# Designing an antibody against a DUF4351 domain protein

The target is a DUF4351 domain-containing protein from Lysinibacillus sp. FSL H8-0500.

Target sequence: MTLAEILRNEGREEGRQEGRQEGEMQALSRMTIIQLTQKFGELPEKLKHRISQANIEALNQIVSNIFTFSDLDEVKGYLFQ

Starting antibody Fv, numbered sequentially along each chain: VH: QVQLVQSGAEVKKPGSSVKVSCKASGGIIDDLRISWVRQAPGQGLEWMGWILSLLDKINYAQKFQGRVIITADESSNTAYMELNSLKSEDTAVYYCAKEFAEPTPGGPRGFTGALDIWGQGTMVTVSS VL: DIVLTQTPLSLPVSLGDQASISCRSSQSFVHPNGNTYFHWYLQKPGQSPKLLIYKVSNRFSGVPDRFSGSGSGTDFTLKISRVEAEDLGVYFCSQLGESGTITFGAGTKLELK

Folding the sequences together gives this model.
């Protein structure tokens, strides 16, 4: 195996890991939006955009606590961490 | 810490409109519930309405319904209050203020109706 | 609509006095979460109002412990145990209503005799 082949293999693996992380974040944000929509109805567009920008920890916090929310205002506190 | 800086004093004629700006720093305007409160000279405080742009929510005091328009612009990080059909009774200092959201350990912050950060005020004088 | 009635409208004092300001709400409102969103503000001459007490009895950050709030139902009280010169100004009570509206009392002017 040449040095060039080694470097190409490392670049491919890094791309796969980044793609997995991005795919996991997209899936979690999509699930979060679905769950909130089921509970509160159609979400404002600004809120959906903010959820799609949130880190995995914030999204997990929202999903884990969704059954305790009494209104949509409670979601915003998790988005500003 | 959030800071709110308002536009300068204005002198208006009866029947015209005024649009006061409230620029936020240290926070994103869409994330804040911003109230507008006015105070006529020598008088008390009068709540006009609030906006929470993140959730597309606006609430107007009944007295001002139909005359006041409250908006926010994320790109300039600024909230606005426009008051139409001005009368001499509308002469006042106009404040923007954000609501204090009570901290909840490990959980969300709820709005309290308490106004913890206030702009410096904008004097609007309505005279012929 | 909630109406807040403050008494007295003017309260002359000497420095070092105790002071007591009352505010009566036309409607009792306790949020479903158990909280009463009733607040007190001080406005010094030429300044914006400043939050003193929130949720009936909680002192806001930086407020001296000579300020205390109490009350329940429709009757609320702000007390100042020992008035200092920096406490002079107009005090406003405020309440968040069921519909998300905010109401202010007419104010109580704390001033020197």
């Amino acid at each position: 195996m040449t040095l060039a082949e080694i470097l190409r293999n490392e670049g491919r693996e890094e791309g796969r890991q980044e793609g997995r992380q991005e795919g996991e974040m997209q899936a979690l944000s999509r699930m979060t939006i679905i769950q909130l929509t089921q509970k509160f109805g159609e979400l404002p567009e600004k809120l959906k955009h903010r959820i799609s920008q949130a880190n995995i920890e914030a999204l997990n916090q929202i999903v884990s606590n969704i059954f305790t929310f009494s209104d949509l205002d409670e979601v915003k506190g998790y988005l500003f961490q | 810490q959030v800071q709110l800086v308002q536009s300068g004093a204005e002198v208006k004629k009866p029947g015209s409109s005024v649009k006061v700006s409230c620029k936020a720093s240290g926070g994103i305007i869409d994330d804040l519930r911003i109230s507008w409160v006015r105070q006529a000279p020598g008088q008390g405080l009068e709540w006009m309405g609030w906006i929470l742009s993140l959730l597309d929510k606006i609430n107007y005091a009944q007295k001002f319904q139909g005359r006041v328009i409250i908006t926010a612009d994320e790109s300039s990080n600024t909230a606005y209050m426009e008051l139409n059909s001005l009368k001499s009774e509308d002469t006042a200092v106009y404040y923007c203020a954000k609501e204090f959201a009570e901290p909840t350990p490990g959980g969300p912050r709820g709005f309290t109706g308490a106004l913890d950060i206030w702009g410096q005020g904008t004097m609007v004088t309505v005279s012929s | 609509d909630i109406v807040l009635t403050q008494t007295p409208l003017s309260l002359p004092v000497s420095l070092g006095d105790q002071a007591s300001i009352s505010c009566r709400s036309s409607q009792s409102f306790v949020h479903p979460n158990g909280n009463t969103y009733f607040h007190w503000y001080l406005q010094k001459p030429g300044q914006s109002p400043k939050l003193l007490i929130y949720k009936v009895s909680n002192r806001f950050s930086g407020v001296p412990d000579r300020f205390s709030g109490s009350g329940s139902g429709t009757d609320f009280t702000l007390k100042i145990s020992r008035v200092e010169a920096e406490d002079l100004g107009v005090y406003f009570c405020s309440q968040l209503g069921e519909s998300g509206t905010i109401t202010f009392g007419a104010g109580t002017k704390l001033e020197l005799k």

All structures and binding outcomes here are computed predictions, not measurements.

## 1. What do heavy-chain R33A and R109Y do to the starting design?

The modelled interaction gets weaker. In the start, R33 in CDR-H1 grazes target D73, and R109 in CDR-H3 grazes target G77. The variant cannot be placed reliably, so contacts offer no explanation. The start remains the template, the design that receives the next mutations.

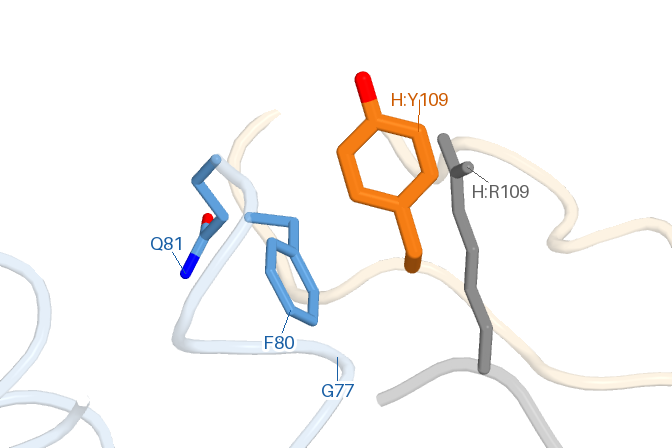
Heavy-chain R109Y with target G77, F80 and Q81; close-ups show old side chains gray, new ones orange and target residues blue. Only one of the repeated predictions is pictured each time, with dashes for its possible hydrogen bonds; the text follows the consensus of the predictions, so the two can differ.

## 2. How do heavy-chain L52D, K57R and R109Y fare together?

They make the modelled interaction much stronger. In CDR-H2, L52 only brushes target D73, whereas D52 forms a salt bridge with target K76. R57 preserves the bridge to target D73. Y109 hydrogen-bonds to target G77, backbone to backbone, and rests against target F80. Charge pairing and aromatic packing probably help, though neither is isolated. This variant becomes the template.

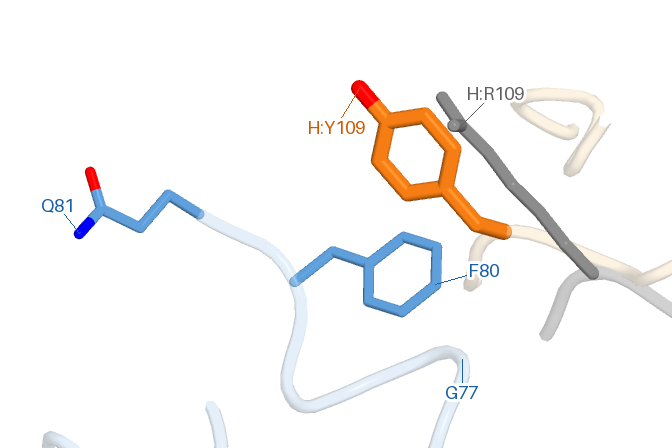
Heavy-chain R109Y with target G77, F80 and Q81.

## 3. What follows from heavy-chain D52E and L54R?

The modelled interaction becomes much weaker, and no dependable structure emerges. In the template, D52 pairs with target K76, while L54 in CDR-H2 nestles among target K46, L47, R50 and K76. Glutamate keeps the negative charge, but arginine brings positive charge to an already positive patch, making L54R the likelier culprit. Neither is kept.

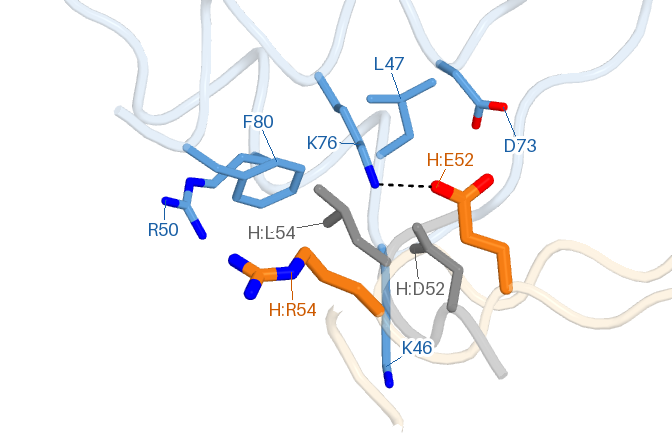
Heavy-chain L54R and D52E with target K46, L47, R50, D73, K76 and F80.

## 4. Where do heavy-chain D56Q and G107I lead?

They lead to a weaker modelled interaction. Q56 in CDR-H2 lies against target P44, as aspartate does, while I107 in CDR-H3 loses glycine's faint contact with target Y78. Heavy-chain Y109 also loses its backbone bond to target G77, perhaps because replacing flexible glycine reshapes the loop. The template stands.

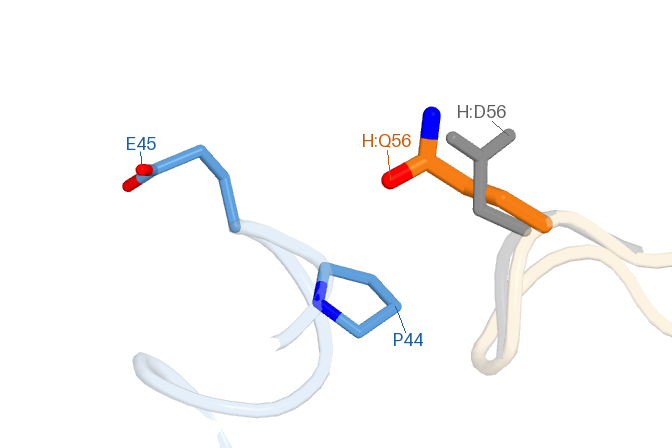
Heavy-chain D56Q with target P44 and E45.

## 5. What happens with heavy-chain D52S, S53P and R57K?

A large weakening of the modelled interaction results. Within CDR-H2, S52 offers target K76 a hydrogen bond instead of a salt bridge, P53 loses serine's slight touch on target K46, and K57 no longer holds target D73. Lost charge pairing is a plausible cause, although lysine makes that bridge in the starting design. All three are dropped.

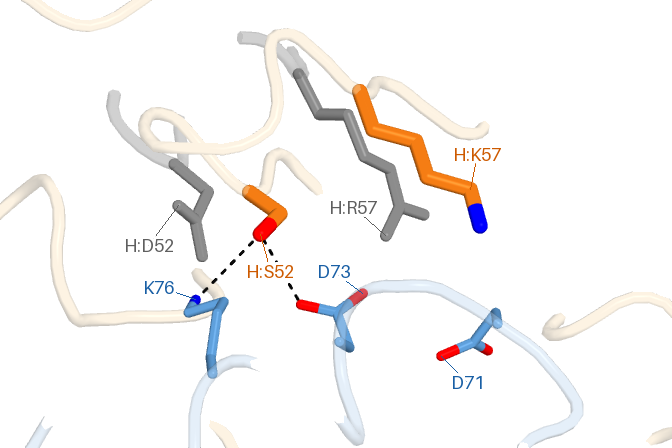
Heavy-chain D52S and R57K with target D71, D73 and K76.

## 6. How does the template respond to heavy-chain L54R and L55M?

Its modelled interaction gets far weaker, with no trustworthy binding geometry. In the template, L55 lies against target L47, L72, D73 and K76, beside L54. Methionine stays nonpolar, so repulsion between R54 and the target's basic residues is again a reasonable suspicion. The template is unchanged.

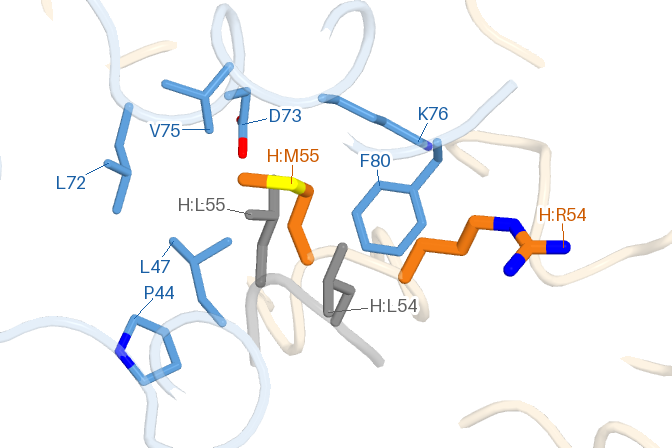
Heavy-chain L55M and L54R with target P44, L47, L72, D73, V75, K76 and F80.

## 7. What comes of heavy-chain S53P with G110D?

The modelled interaction gets stronger. Position 53 only skims target K46 before and after, and position 110 in CDR-H3 has no lasting target contact either way. Elsewhere, heavy-chain D31 gains contact with target F80, and heavy-chain F111 with target G77, while some other contacts vanish. Both mutations restrict backbone freedom, so the benefit may lie in loop shape. Both enter the template.

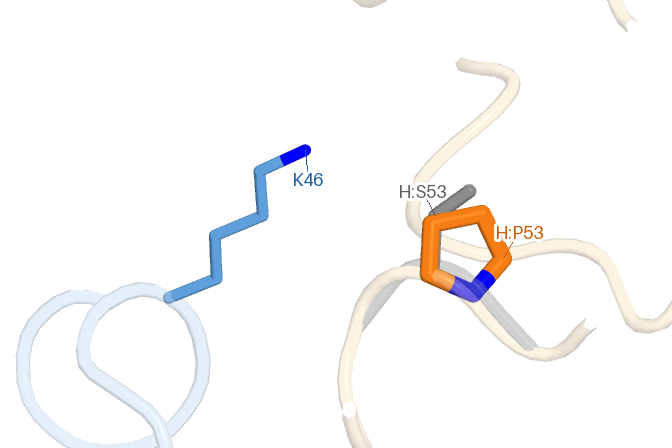
Heavy-chain S53P with target K46.

## 8. Do heavy-chain A101G and G106S make a difference?

The modelled interaction holds about steady. Both sit in CDR-H3: position 101 makes no consistent target contact with either residue, and position 106 just brushes target Q61 in both designs. Such peripheral sites seem to tolerate these small swaps. Neither is adopted.

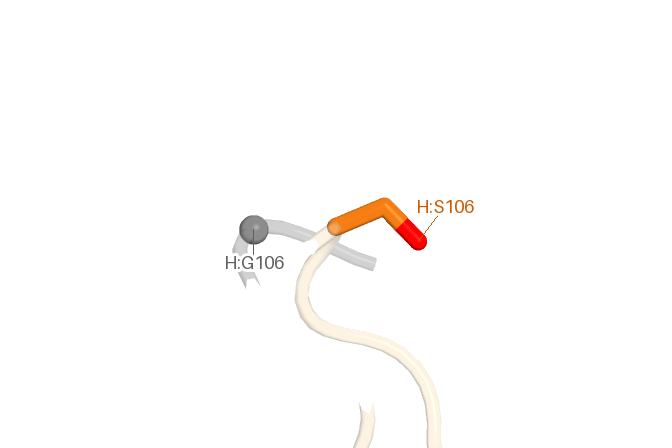
Heavy-chain G106S, with no target residue close enough to be drawn.

## 9. What is the effect of heavy-chain D31G and F111H?

The modelled interaction weakens sharply. D31 in CDR-H1 bridges to target R50 and touches target F80; glycine has no side chain to supply that bridge. F111 in CDR-H3 covers target K76, G77 and F80, whereas the smaller, more polar histidine merely grazes target D73. Either loss could explain the result, and the template stays.

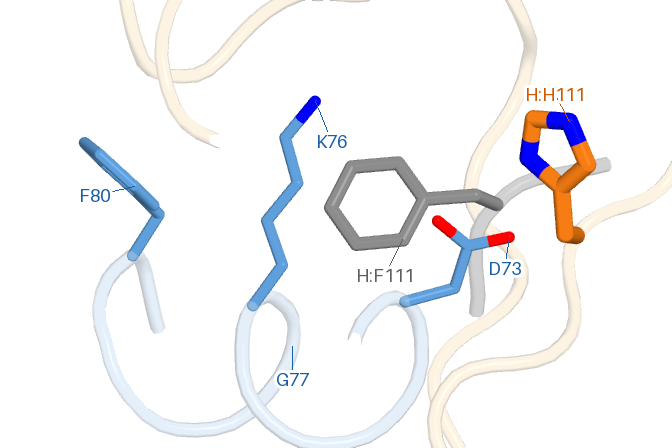
Heavy-chain F111H with target D73, K76, G77 and F80.

## 10. How do heavy-chain L54N and P108L turn out?

The modelled interaction is much weaker, and the variant has no reliable placement. Asparagine puts a polar amide where L54 meets target L47 and the hydrocarbon stems of nearby basic residues. P108L removes a rigid CDR-H3 residue that lies against target G77 and Y78. Poorer packing or altered loop shape may be responsible. Both are discarded.

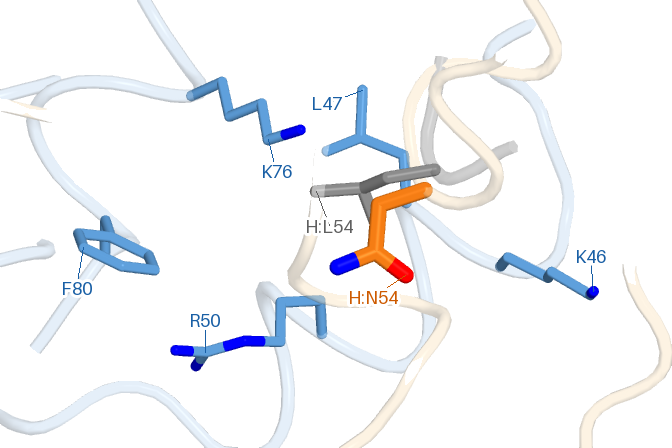
Heavy-chain L54N with target K46, L47, R50, K76 and F80.

## 11. What do heavy-chain R33A and T112S bring?

They bring a stronger modelled interaction. R33 gives up a salt bridge with target D73, and alanine only brushes target K76. Position 112 in CDR-H3 has no stable target contact before or after. Light-chain H31 gains a hydrogen bond to target D71, but acidic heavy-chain D52 and E99 now sit near target D73, so the contacts do not clearly explain the gain.

R33A also appears in the weaker variant 1, which suggests that context matters. This variant becomes the template.

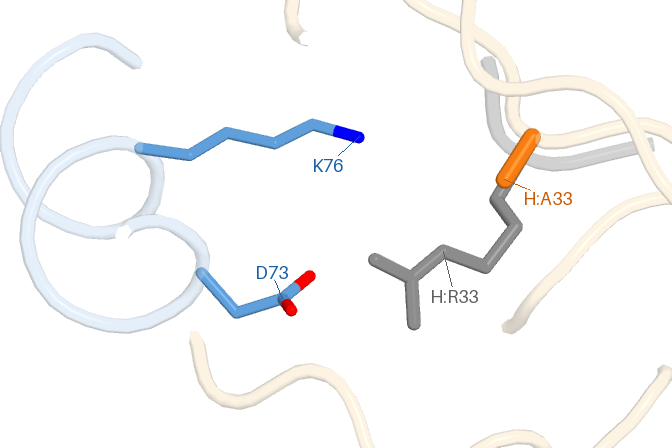
Heavy-chain R33A with target D73 and K76.

## 12. What about heavy-chain L55I, P108Q and F111V?

Together they leave the modelled interaction far weaker. I55 keeps target L72, D73 and K76 but misses target L47. Q108 still meets target Y78, while V111 trades phenylalanine's contacts with target K76, G77 and F80 for one with target D73. Reduced nonpolar coverage is a likely cause. None is retained.

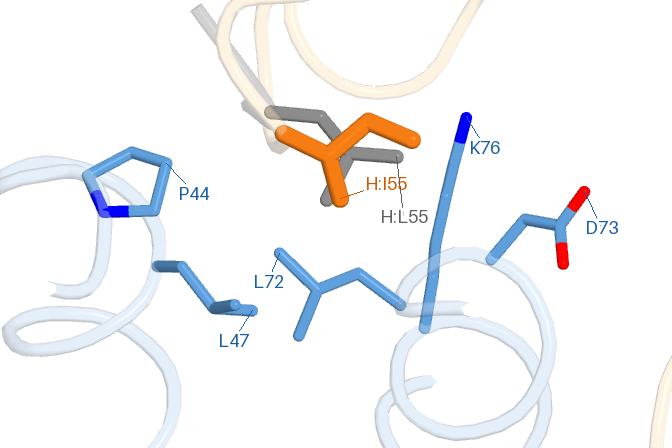
Heavy-chain L55I with target P44, L47, L72, D73 and K76.

## 13. How do heavy-chain L55T and Y109W combine with light-chain N33R?

The combination gives a weaker modelled interaction. Short, polar T55 retains only target L72 among leucine's partners. W109 reproduces tyrosine's contacts with target G77, F80 and Q81. In CDR-L1, R33 leans on target E74, which asparagine scarcely reaches, but light-chain H31 loses its bond to target D71. Thinner packing at heavy-chain position 55 may matter most. The template holds.

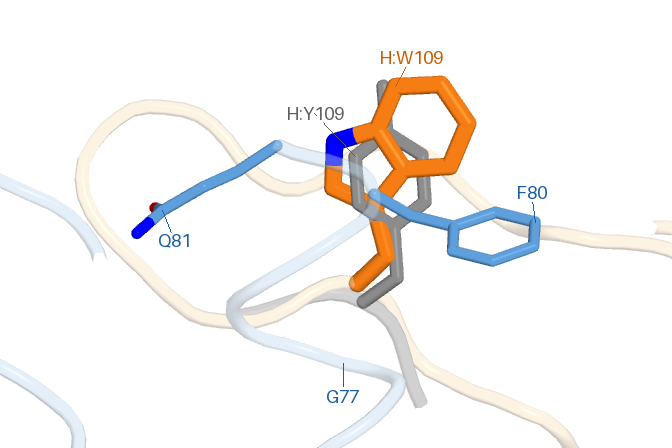
Heavy-chain Y109W with target G77, F80 and Q81.

## 14. What results from heavy-chain L55W and F111R with light-chain P32Y?

The modelled interaction gets much weaker, leaving no credible structure to inspect. Tryptophan may crowd the site L55 occupies, and arginine could repel target K76, which F111 covers. P32Y also replaces a CDR-L1 proline resting against target S70. These effects cannot be separated, and none of the mutations is kept.

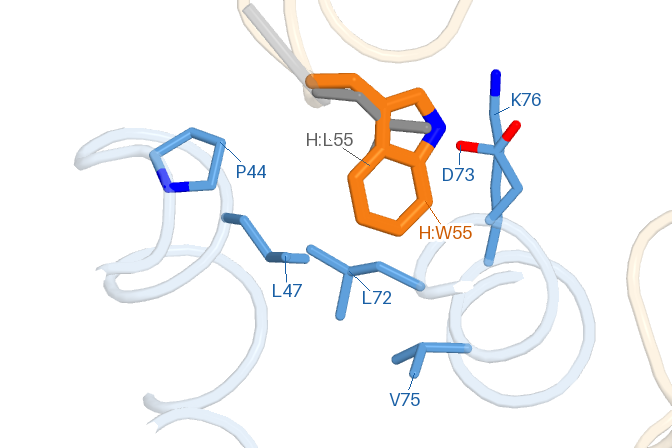
Heavy-chain L55W with target P44, L47, L72, D73, V75 and K76.

## 15. What changes with heavy-chain D31E and L55Y?

The modelled interaction becomes weaker. E31 keeps the bridge to target R50 but loses target F80. Y55 retains leucine's partners and adds hydrogen bonds to the backbone of target L72, D73 and K76, while heavy-chain D56 loses target P44. Extra hydrogen bonds do not guarantee a gain, perhaps because burying polar groups has a cost. The template is retained.

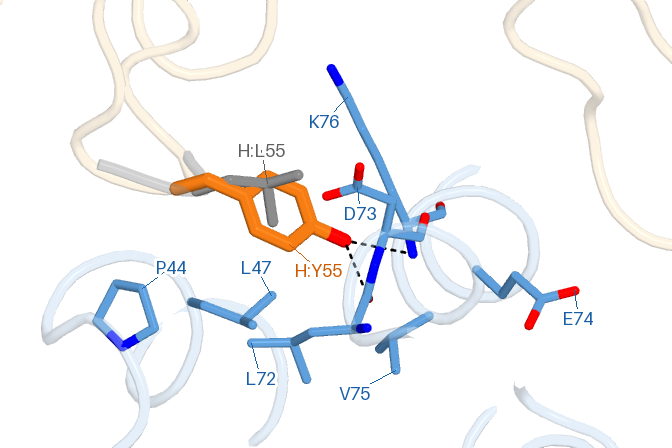
Heavy-chain L55Y with target P44, L47, L72, D73, E74, V75 and K76.

## 16. How do heavy-chain D52E and L54V perform?

They weaken the modelled interaction. E52 still bridges to target K76 and still sits near acidic target D73. V54 keeps target L47, R50 and K76 and adds a backbone hydrogen bond with L47, but loses target K46. Valine's shorter reach may be the cost, though it is not tested alone. Neither carries forward.

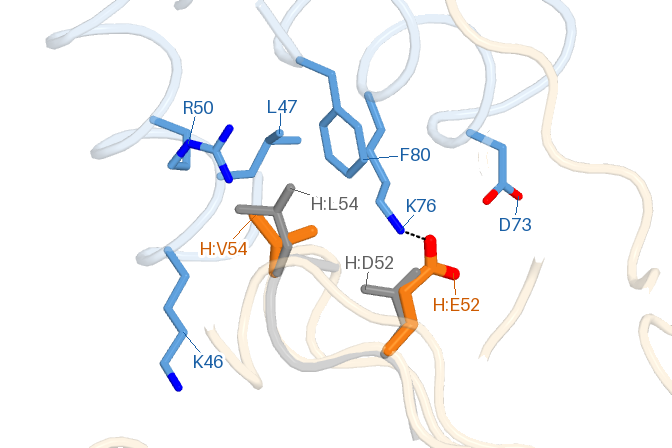
Heavy-chain L54V and D52E with target K46, L47, R50, D73, K76 and F80.

## What the target wants from a binder

The best design is variant 11, carrying heavy-chain R33A, L52D, S53P, K57R, R109Y, G110D and T112S. Its modelled interaction is much stronger than the start's, and its interface is predicted with confidence.

Final sequence: VH: QVQLVQSGAEVKKPGSSVKVSCKASGGIIDDLAISWVRQAPGQGLEWMGWIDPLLDRINYAQKFQGRVIITADESSNTAYMELNSLKSEDTAVYYCAKEFAEPTPGGPYDFSGALDIWGQGTMVTVSS VL: DIVLTQTPLSLPVSLGDQASISCRSSQSFVHPNGNTYFHWYLQKPGQSPKLLIYKVSNRFSGVPDRFSGSGSGTDFTLKISRVEAEDLGVYFCSQLGESGTITFGAGTKLELK

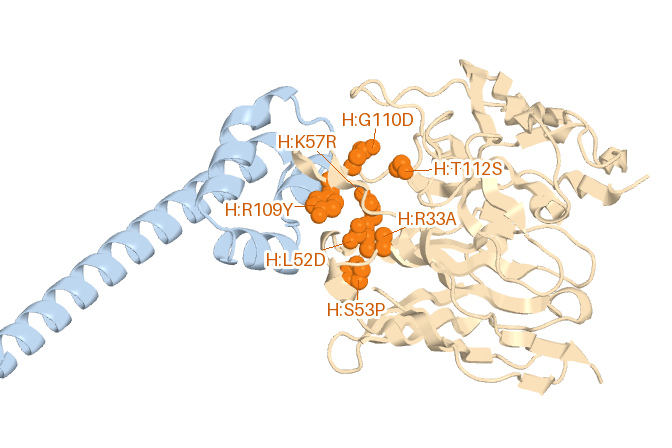
The whole final complex, with the target pale blue, the binder pale orange and side chains that differ from the start as orange spheres.

Every variant combines mutations, so preferences at single positions are inferences. The predictions favor a nonpolar center, with heavy-chain L54 and L55 against target L47, L72 and the stems of K46, R50 and K76. Around it, they favor complementary charges: heavy-chain D30, D31 and D52 facing target K46, R50 and K76 respectively, and heavy-chain R57 facing target D73.

In CDR-H3, they favor aromatic side chains at 109 and 111 over target G77 and F80, with P108 against target Y78. Light-chain H31 and P32 add edge contacts with target D71 and S70.

The predictions argue against positive or polar residues at heavy-chain 54, changing the size or branching of heavy-chain L55, replacing heavy-chain F111, and removing the acids at heavy-chain 31 or 52.